# Substitutions in a minibinder against a DNA-binding protein

The target is a DNA-binding protein.

Target sequence: MKGIRVNKAQLIEAVAPRTGGKRQAKAAVEAVLDAMVRAVVAGDAVSITGFGTLVPQARPARVGRNPQTGCEVKVAATRIVKFRPGTRFQDLVARRTPLPPSGNSIQKAPKTPRP

Starting binder sequence: SNTIELTAEDIEKLIRLGARAFSIAETGTKEELEEIIKEIEEAVEGNPFLQQVAKVYVEMAKEIFEARNS

All structures and binding outcomes described here are computed predictions rather than measurements.

## The first helix and the binder's strand

Trial 1 introduces A19S, and the predicted verdict is an equivalent binder. A19, in the binder's first helix, has no persistent contact with the target, and the serine only grazes target T19 and G20. The added hydroxyl finds no hydrogen-bond partner on the target, and the starting design remains the running best.

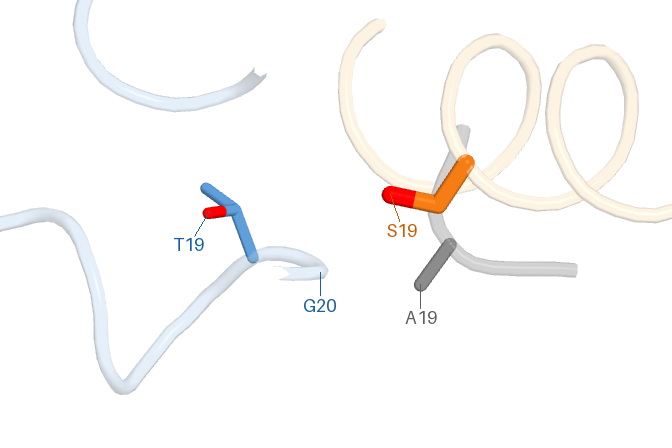
A19S near target T19 and G20, with the old side chain in gray, the new one in orange and target residues in blue. Only one of the repeated predictions is pictured each time, with dashes for its possible hydrogen bonds; the discussion ignores those that don't recur across predictions.

In trial 2, S1A+P48K is predicted to be beneficial for binding. The binder's N-terminal residue brushes target G43 and D44 as either serine or alanine. P48, in the third helix, makes no lasting contact, whereas K48 forms a salt bridge with target D44. The new charge pair is the likelier source of the gain, although neither substitution is tested alone. Both are carried forward.

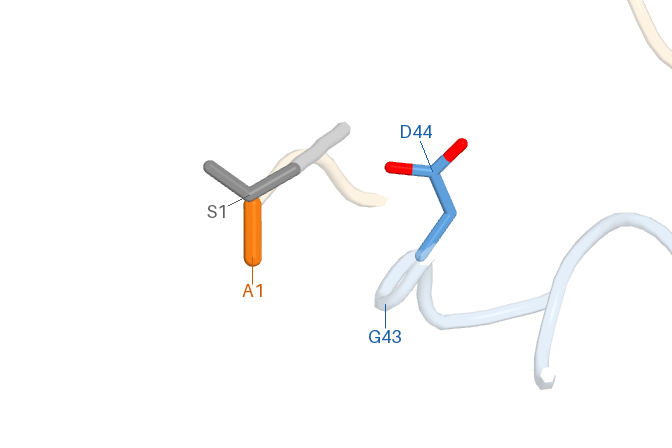
S1A beside target G43 and D44.

Carrying E5R, the binder of trial 3 is expected to bind like the running best. Position 5 lies in the binder's strand, and both glutamate and arginine make only glancing contact with target S47. Tolerance of a charge reversal suggests that this side chain contributes little to the interface. E5 stays.

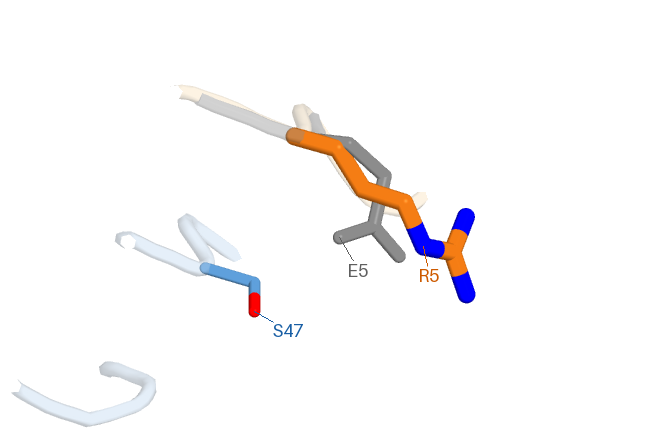
E5R next to target S47.

## The nonpolar surface around target M36, V46 and I48

In trial 4, F49Q is predicted to weaken binding greatly. F49, in the binder's third helix, rests against target V32, A35, M36 and V46, a nonpolar patch shared between a helix and a strand. With glutamine, the binder has no reliably modelled position on the target. A polar amide is probably a poor replacement for a phenyl ring on such a surface, and F49 is retained.

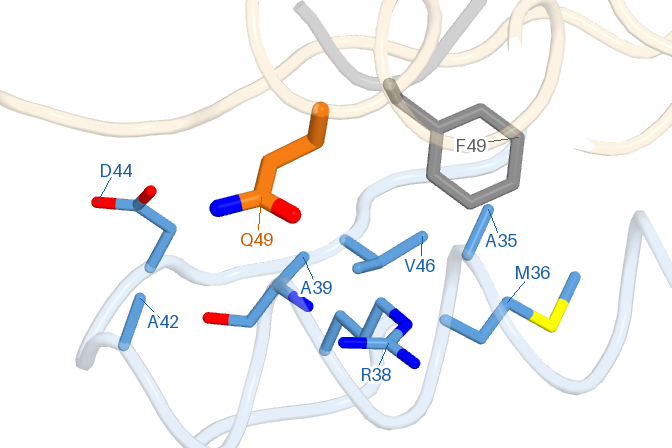
Position 49 in the F49Q trial, with target residues including A35, M36 and V46.

The L6F variant of trial 5 falls far short of the running best in predicted binding. Binder L6 pairs with target S47 and T49 through backbone hydrogen bonds, while its side chain lies against target I48. The phenylalanine variant yields no dependable model of the complex. Strand pairing holds the backbone close to the target and may leave too little room for a rigid ring. The substitution is dropped.

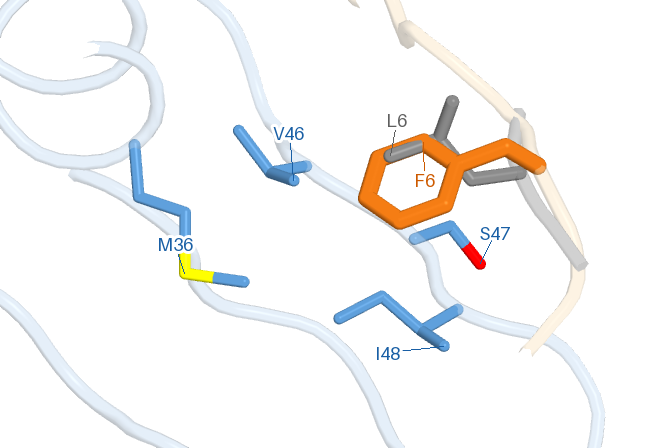
Position 6 in the L6F trial, with target M36, V46, S47 and I48.

For F49M, in trial 6, the computed verdict is a severely impaired binder. In place of the phenylalanine's contacts with target V32, A35, M36 and V46, there is no arrangement that can be modelled with confidence. Methionine is nonpolar but slender and flexible, so the patch appears to need the shape of the ring as well as its hydrophobicity. The running best is unchanged.

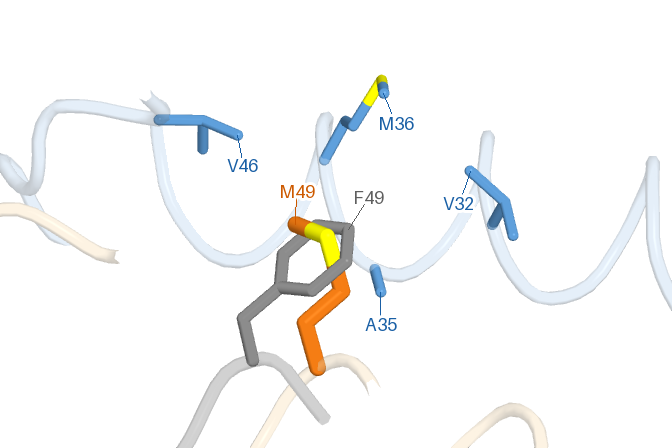
Position 49 in the F49M trial, with target V32, A35, M36 and V46.

## Along the target helix from R23 to R38

In trial 7, F22T is modelled as beneficial for binding. F22, in the binder's first helix, leans on target Q24. Threonine keeps that contact and adds a hydrogen bond to the same residue. A small polar side chain plausibly suits a glutamine neighbour better than a large hydrophobic ring does. T22 joins the running best.

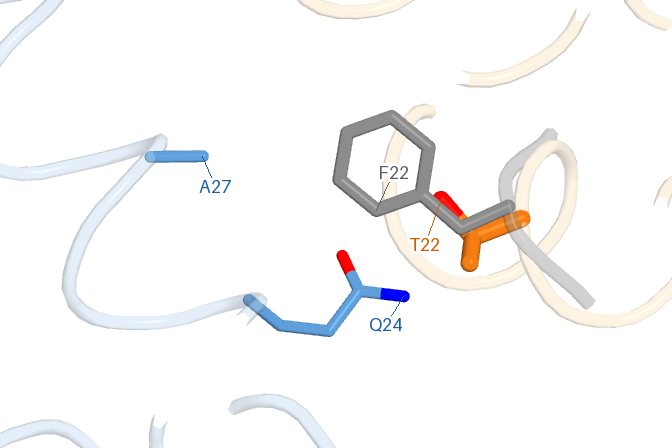
F22T with target Q24 and A27.

With K48M+I64L, the binder of trial 8 is predicted to bind worse than the running best. The uncharged M48 loses the salt bridge to target D44 and forms no stable contact in its place. Further along the third helix, I64 sits against target R23, which L64 only skims. The result is consistent with a useful charge pair at position 48, but either loss could account for it. Neither substitution is kept.

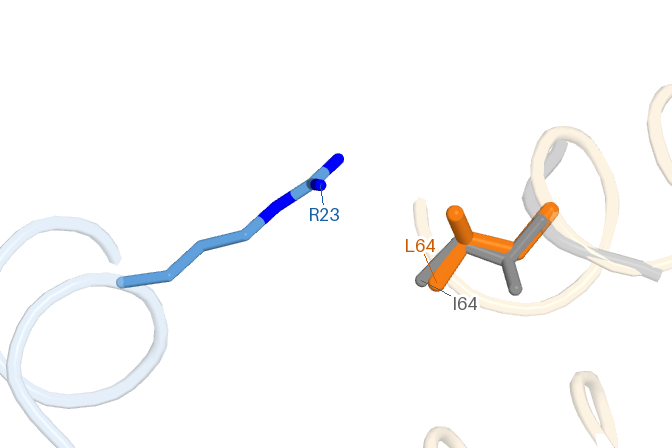
I64L beside target R23.

In trial 9, V56S is predicted to strengthen binding. V56, in the binder's third helix, presses against target A31, while the smaller serine scarcely reaches it. Elsewhere, binder Q52 gains contact with target R38, and binder I15 and Y57 lose their packing against target T19 and A28, respectively. Removing bulk may let the helix settle differently, but these contacts do not clearly explain the gain. S56 is carried forward.

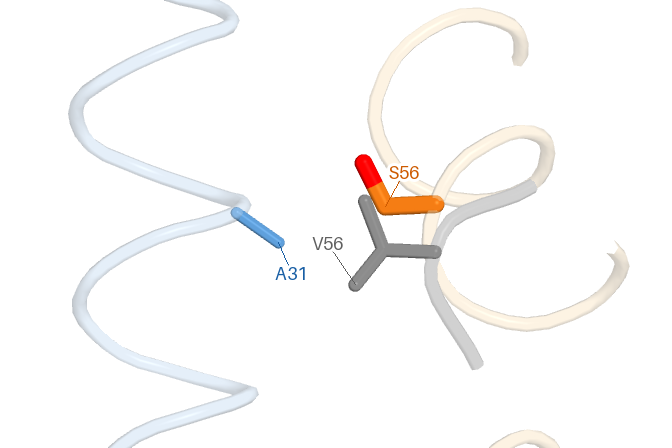
V56S opposite target A31.

The Y57V variant of trial 10 underperforms the running best in computed binding. Binder Y57 makes light contact with target A27 and A28, and valine makes none that persists. Because alanines project so little from the target helix, a long side chain may be needed to reach them from here. The tyrosine could also support the binder's own fold, and it is retained.

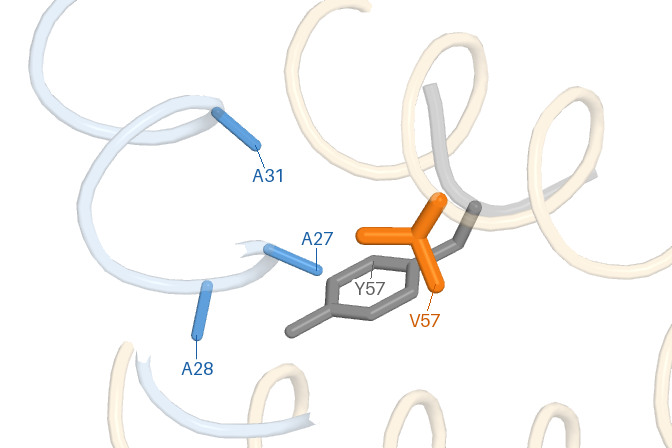
Y57V with target A27, A28 and A31.

Trial 11 combines E12D+Q52H, and the predicted verdict is a greatly impaired binder. Position 12, in the binder's first helix, stays clear of the target with either acid. H52 preserves the contacts of Q52 with target A35 and R38 and adds a hydrogen bond to target D34, while binder Y57 closes on target A28. These contacts do not explain the loss. Aspartate's lower helix propensity or a poor fit of the histidine ring might contribute, but the two cannot be separated, and both substitutions are discarded.

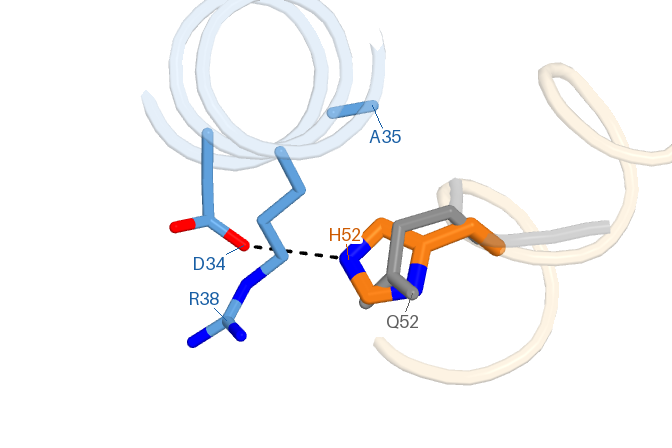
Q52H with target D34, A35 and R38.

In trial 12, E26D is predicted to be neutral for binding. E26, in the binder's first helix, forms a salt bridge with target R23, whereas the shorter aspartate makes only marginal contact. The bridge thus seems to add little, as is common for charge pairs exposed to water. E26 remains.

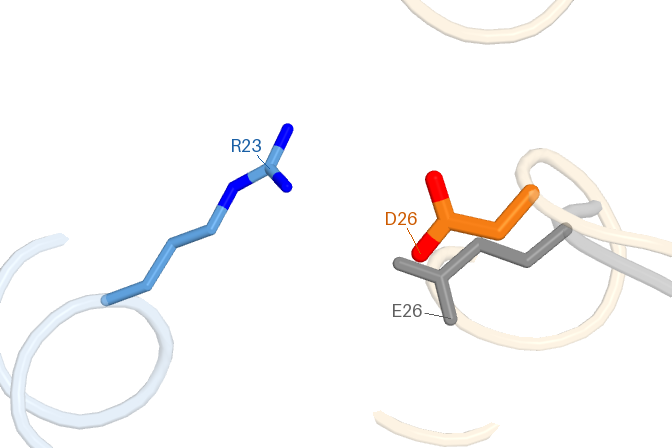
E26D facing target R23.

## The nonpolar surface, the strand and the edge at target R23 and Q24

Carrying F49Y, the binder of trial 13 is expected to bind far worse than the running best. Binder F49 contacts target A35, M36 and V46, but the tyrosine variant cannot be placed on the target with confidence. The only addition is a hydroxyl, which may crowd the site or be buried without a partner. Together with the glutamine and methionine results, this points to a need for a ring that is wholly nonpolar. F49 stays.

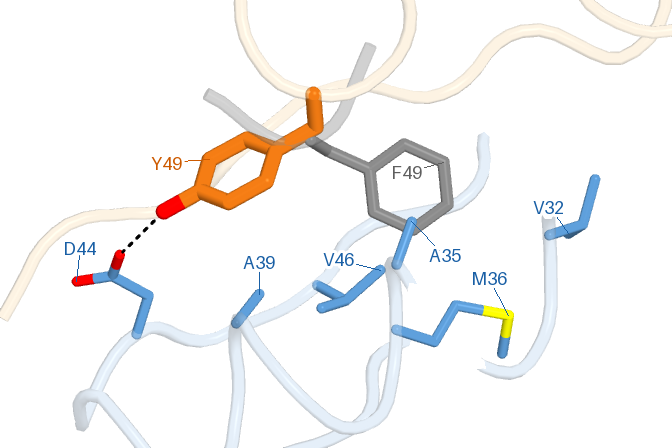
Position 49 in the F49Y trial, with target residues including A35, M36 and V46.

In trial 14, A19S, now made on a running best that includes T22 and S56, is predicted to leave binding about the same. Binder A19 grazes target Q24, and the serine hydrogen-bonds to it. Binder Y57 gains contact with target A28, and T22 regains its hydrogen bond to Q24, which is not present in every model. These additions bring no clear benefit, perhaps because polar groups here bond to water about as well as to one another. A19 is kept.

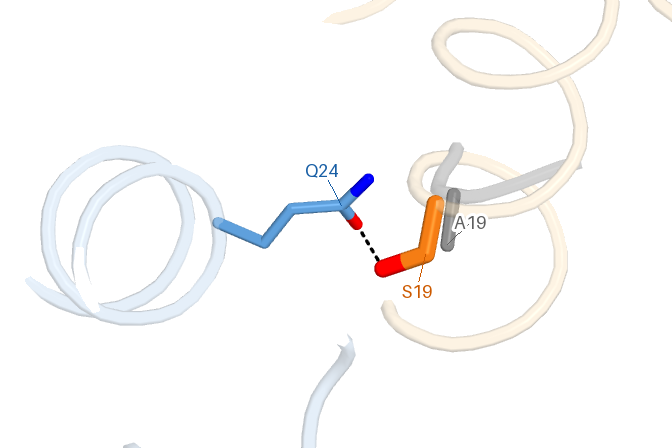
A19S beside target Q24.

The L6V variant of trial 15 outperforms the running best in predicted binding. Valine preserves the binder's backbone pairing with target S47 and T49, but gives up the packing against target I48 and a further hydrogen bond to T49. Binder Y57 meanwhile gains contact with target A28. Valine's β-branched side chain favors strand geometry, and its small size may ease the approach of the two backbones, which would also fit the result for the bulky phenylalanine. V6 is adopted.

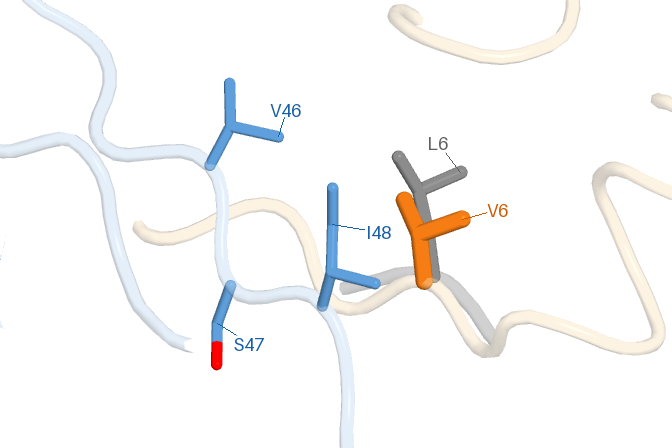
L6V with target V46, S47 and I48.

For A19S+E66K, in trial 16, the computed verdict is an equivalent binder. S19 again turns a slight contact with target Q24 into a hydrogen bond, while binder Y57 loses its packing against target A28. Position 66, late in the third helix, does not engage the target with either charge, so little effect would be expected there. The pair is not carried forward.

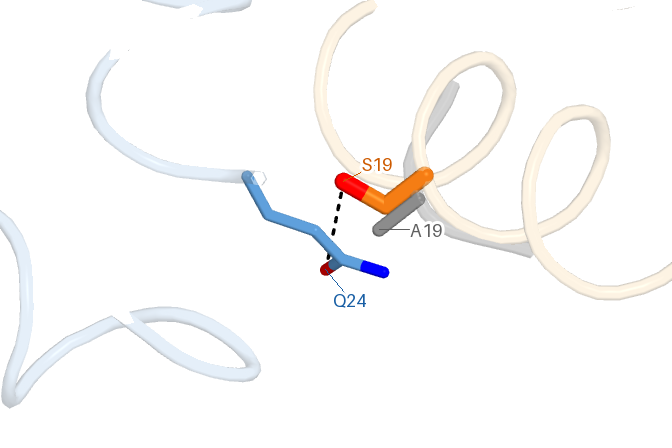
A19S, from the A19S+E66K variant, next to target Q24.

In trial 17, A19S alone is predicted to be neutral on the running best containing V6. Where alanine only brushes target Q24, serine forms a hydrogen bond, and binder T22 gains one to the same residue. As before, extra bonding to this glutamine makes no evident difference, and the alanine stays.

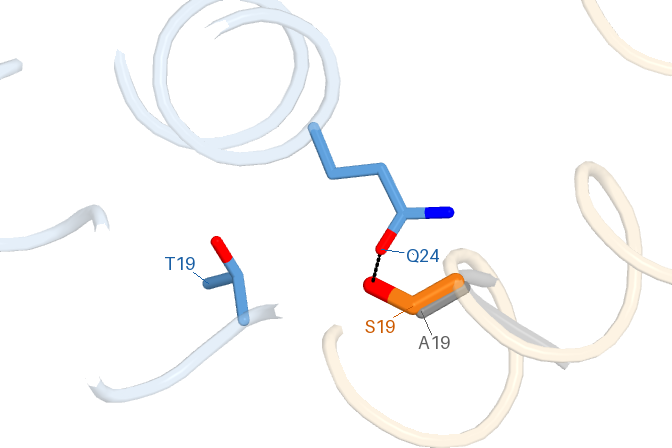
A19S with target T19 and Q24.

With E26D, the binder of trial 18 is expected to bind like the running best. This time the aspartate preserves the salt bridge that binder E26 makes with target R23. The outcome matches trial 12, in which the bridge is lost, suggesting that neither the length of the acid nor this particular pairing is decisive. E26 is retained.

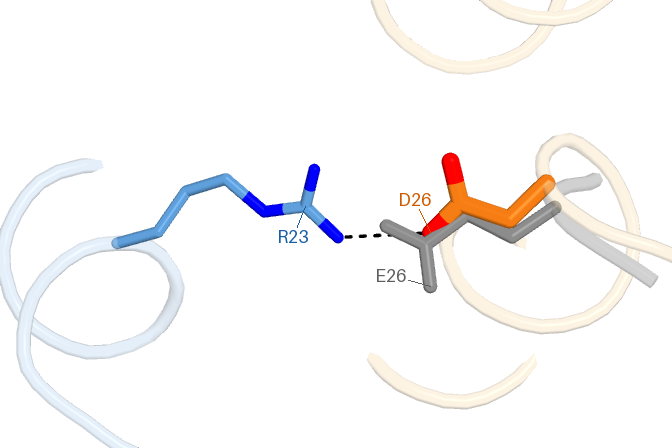
E26D opposite target R23.

## The complete interface

The best design overall is that of trial 15, which carries S1A+L6V+F22T+P48K+V56S. It is predicted to bind far better than the starting design, and its interface is modelled with confidence.

Final binder sequence: ANTIEVTAEDIEKLIRLGARATSIAETGTKEELEEIIKEIEEAVEGNKFLQQVAKSYVEMAKEIFEARNS

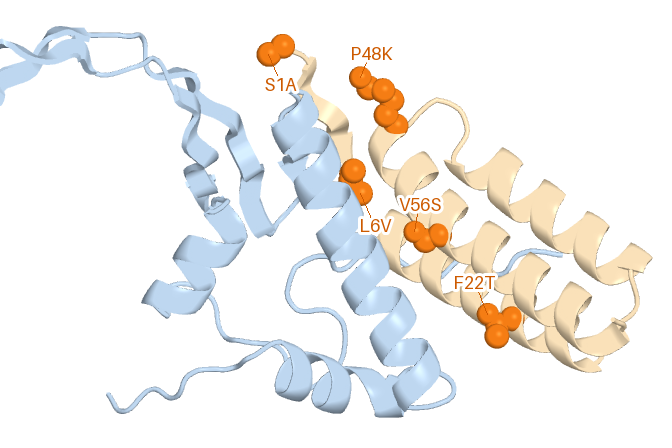
The whole final complex, with the target in pale blue, the binder in pale orange and the side chains that differ from the start as orange spheres.

The predictions favor a binder that pairs a strand with the target's own and covers the adjoining nonpolar surface with a helix. Binder N2, I4 and V6 make backbone hydrogen bonds along target A45, S47 and T49. Position 6 does best with a compact, β-branched side chain, and a bulky ring should be avoided there. Position 49, against target A35, M36 and V46, calls for phenylalanine: glutamine, methionine and even tyrosine each cause a large predicted loss.

Around this core, the predictions favor lysine at binder position 48 opposite target D44, although it is only ever changed alongside another residue. Along the target helix, they prefer threonine to phenylalanine at position 22 near Q24, serine to valine at position 56 near A31, and tyrosine to valine at position 57 near A28. Binder I15, Q52, V53 and M60 also line this helix in the final model. The combinations K48M+I64L and E12D+Q52H are best avoided.

The substitutions tried at binder positions 5, 19, 26 and 66 make little predicted difference, and an added hydrogen bond does not by itself improve a design. The models favor keeping the strand pairing and the F49 contact intact while fitting the size and polarity of nearby side chains to the target surface.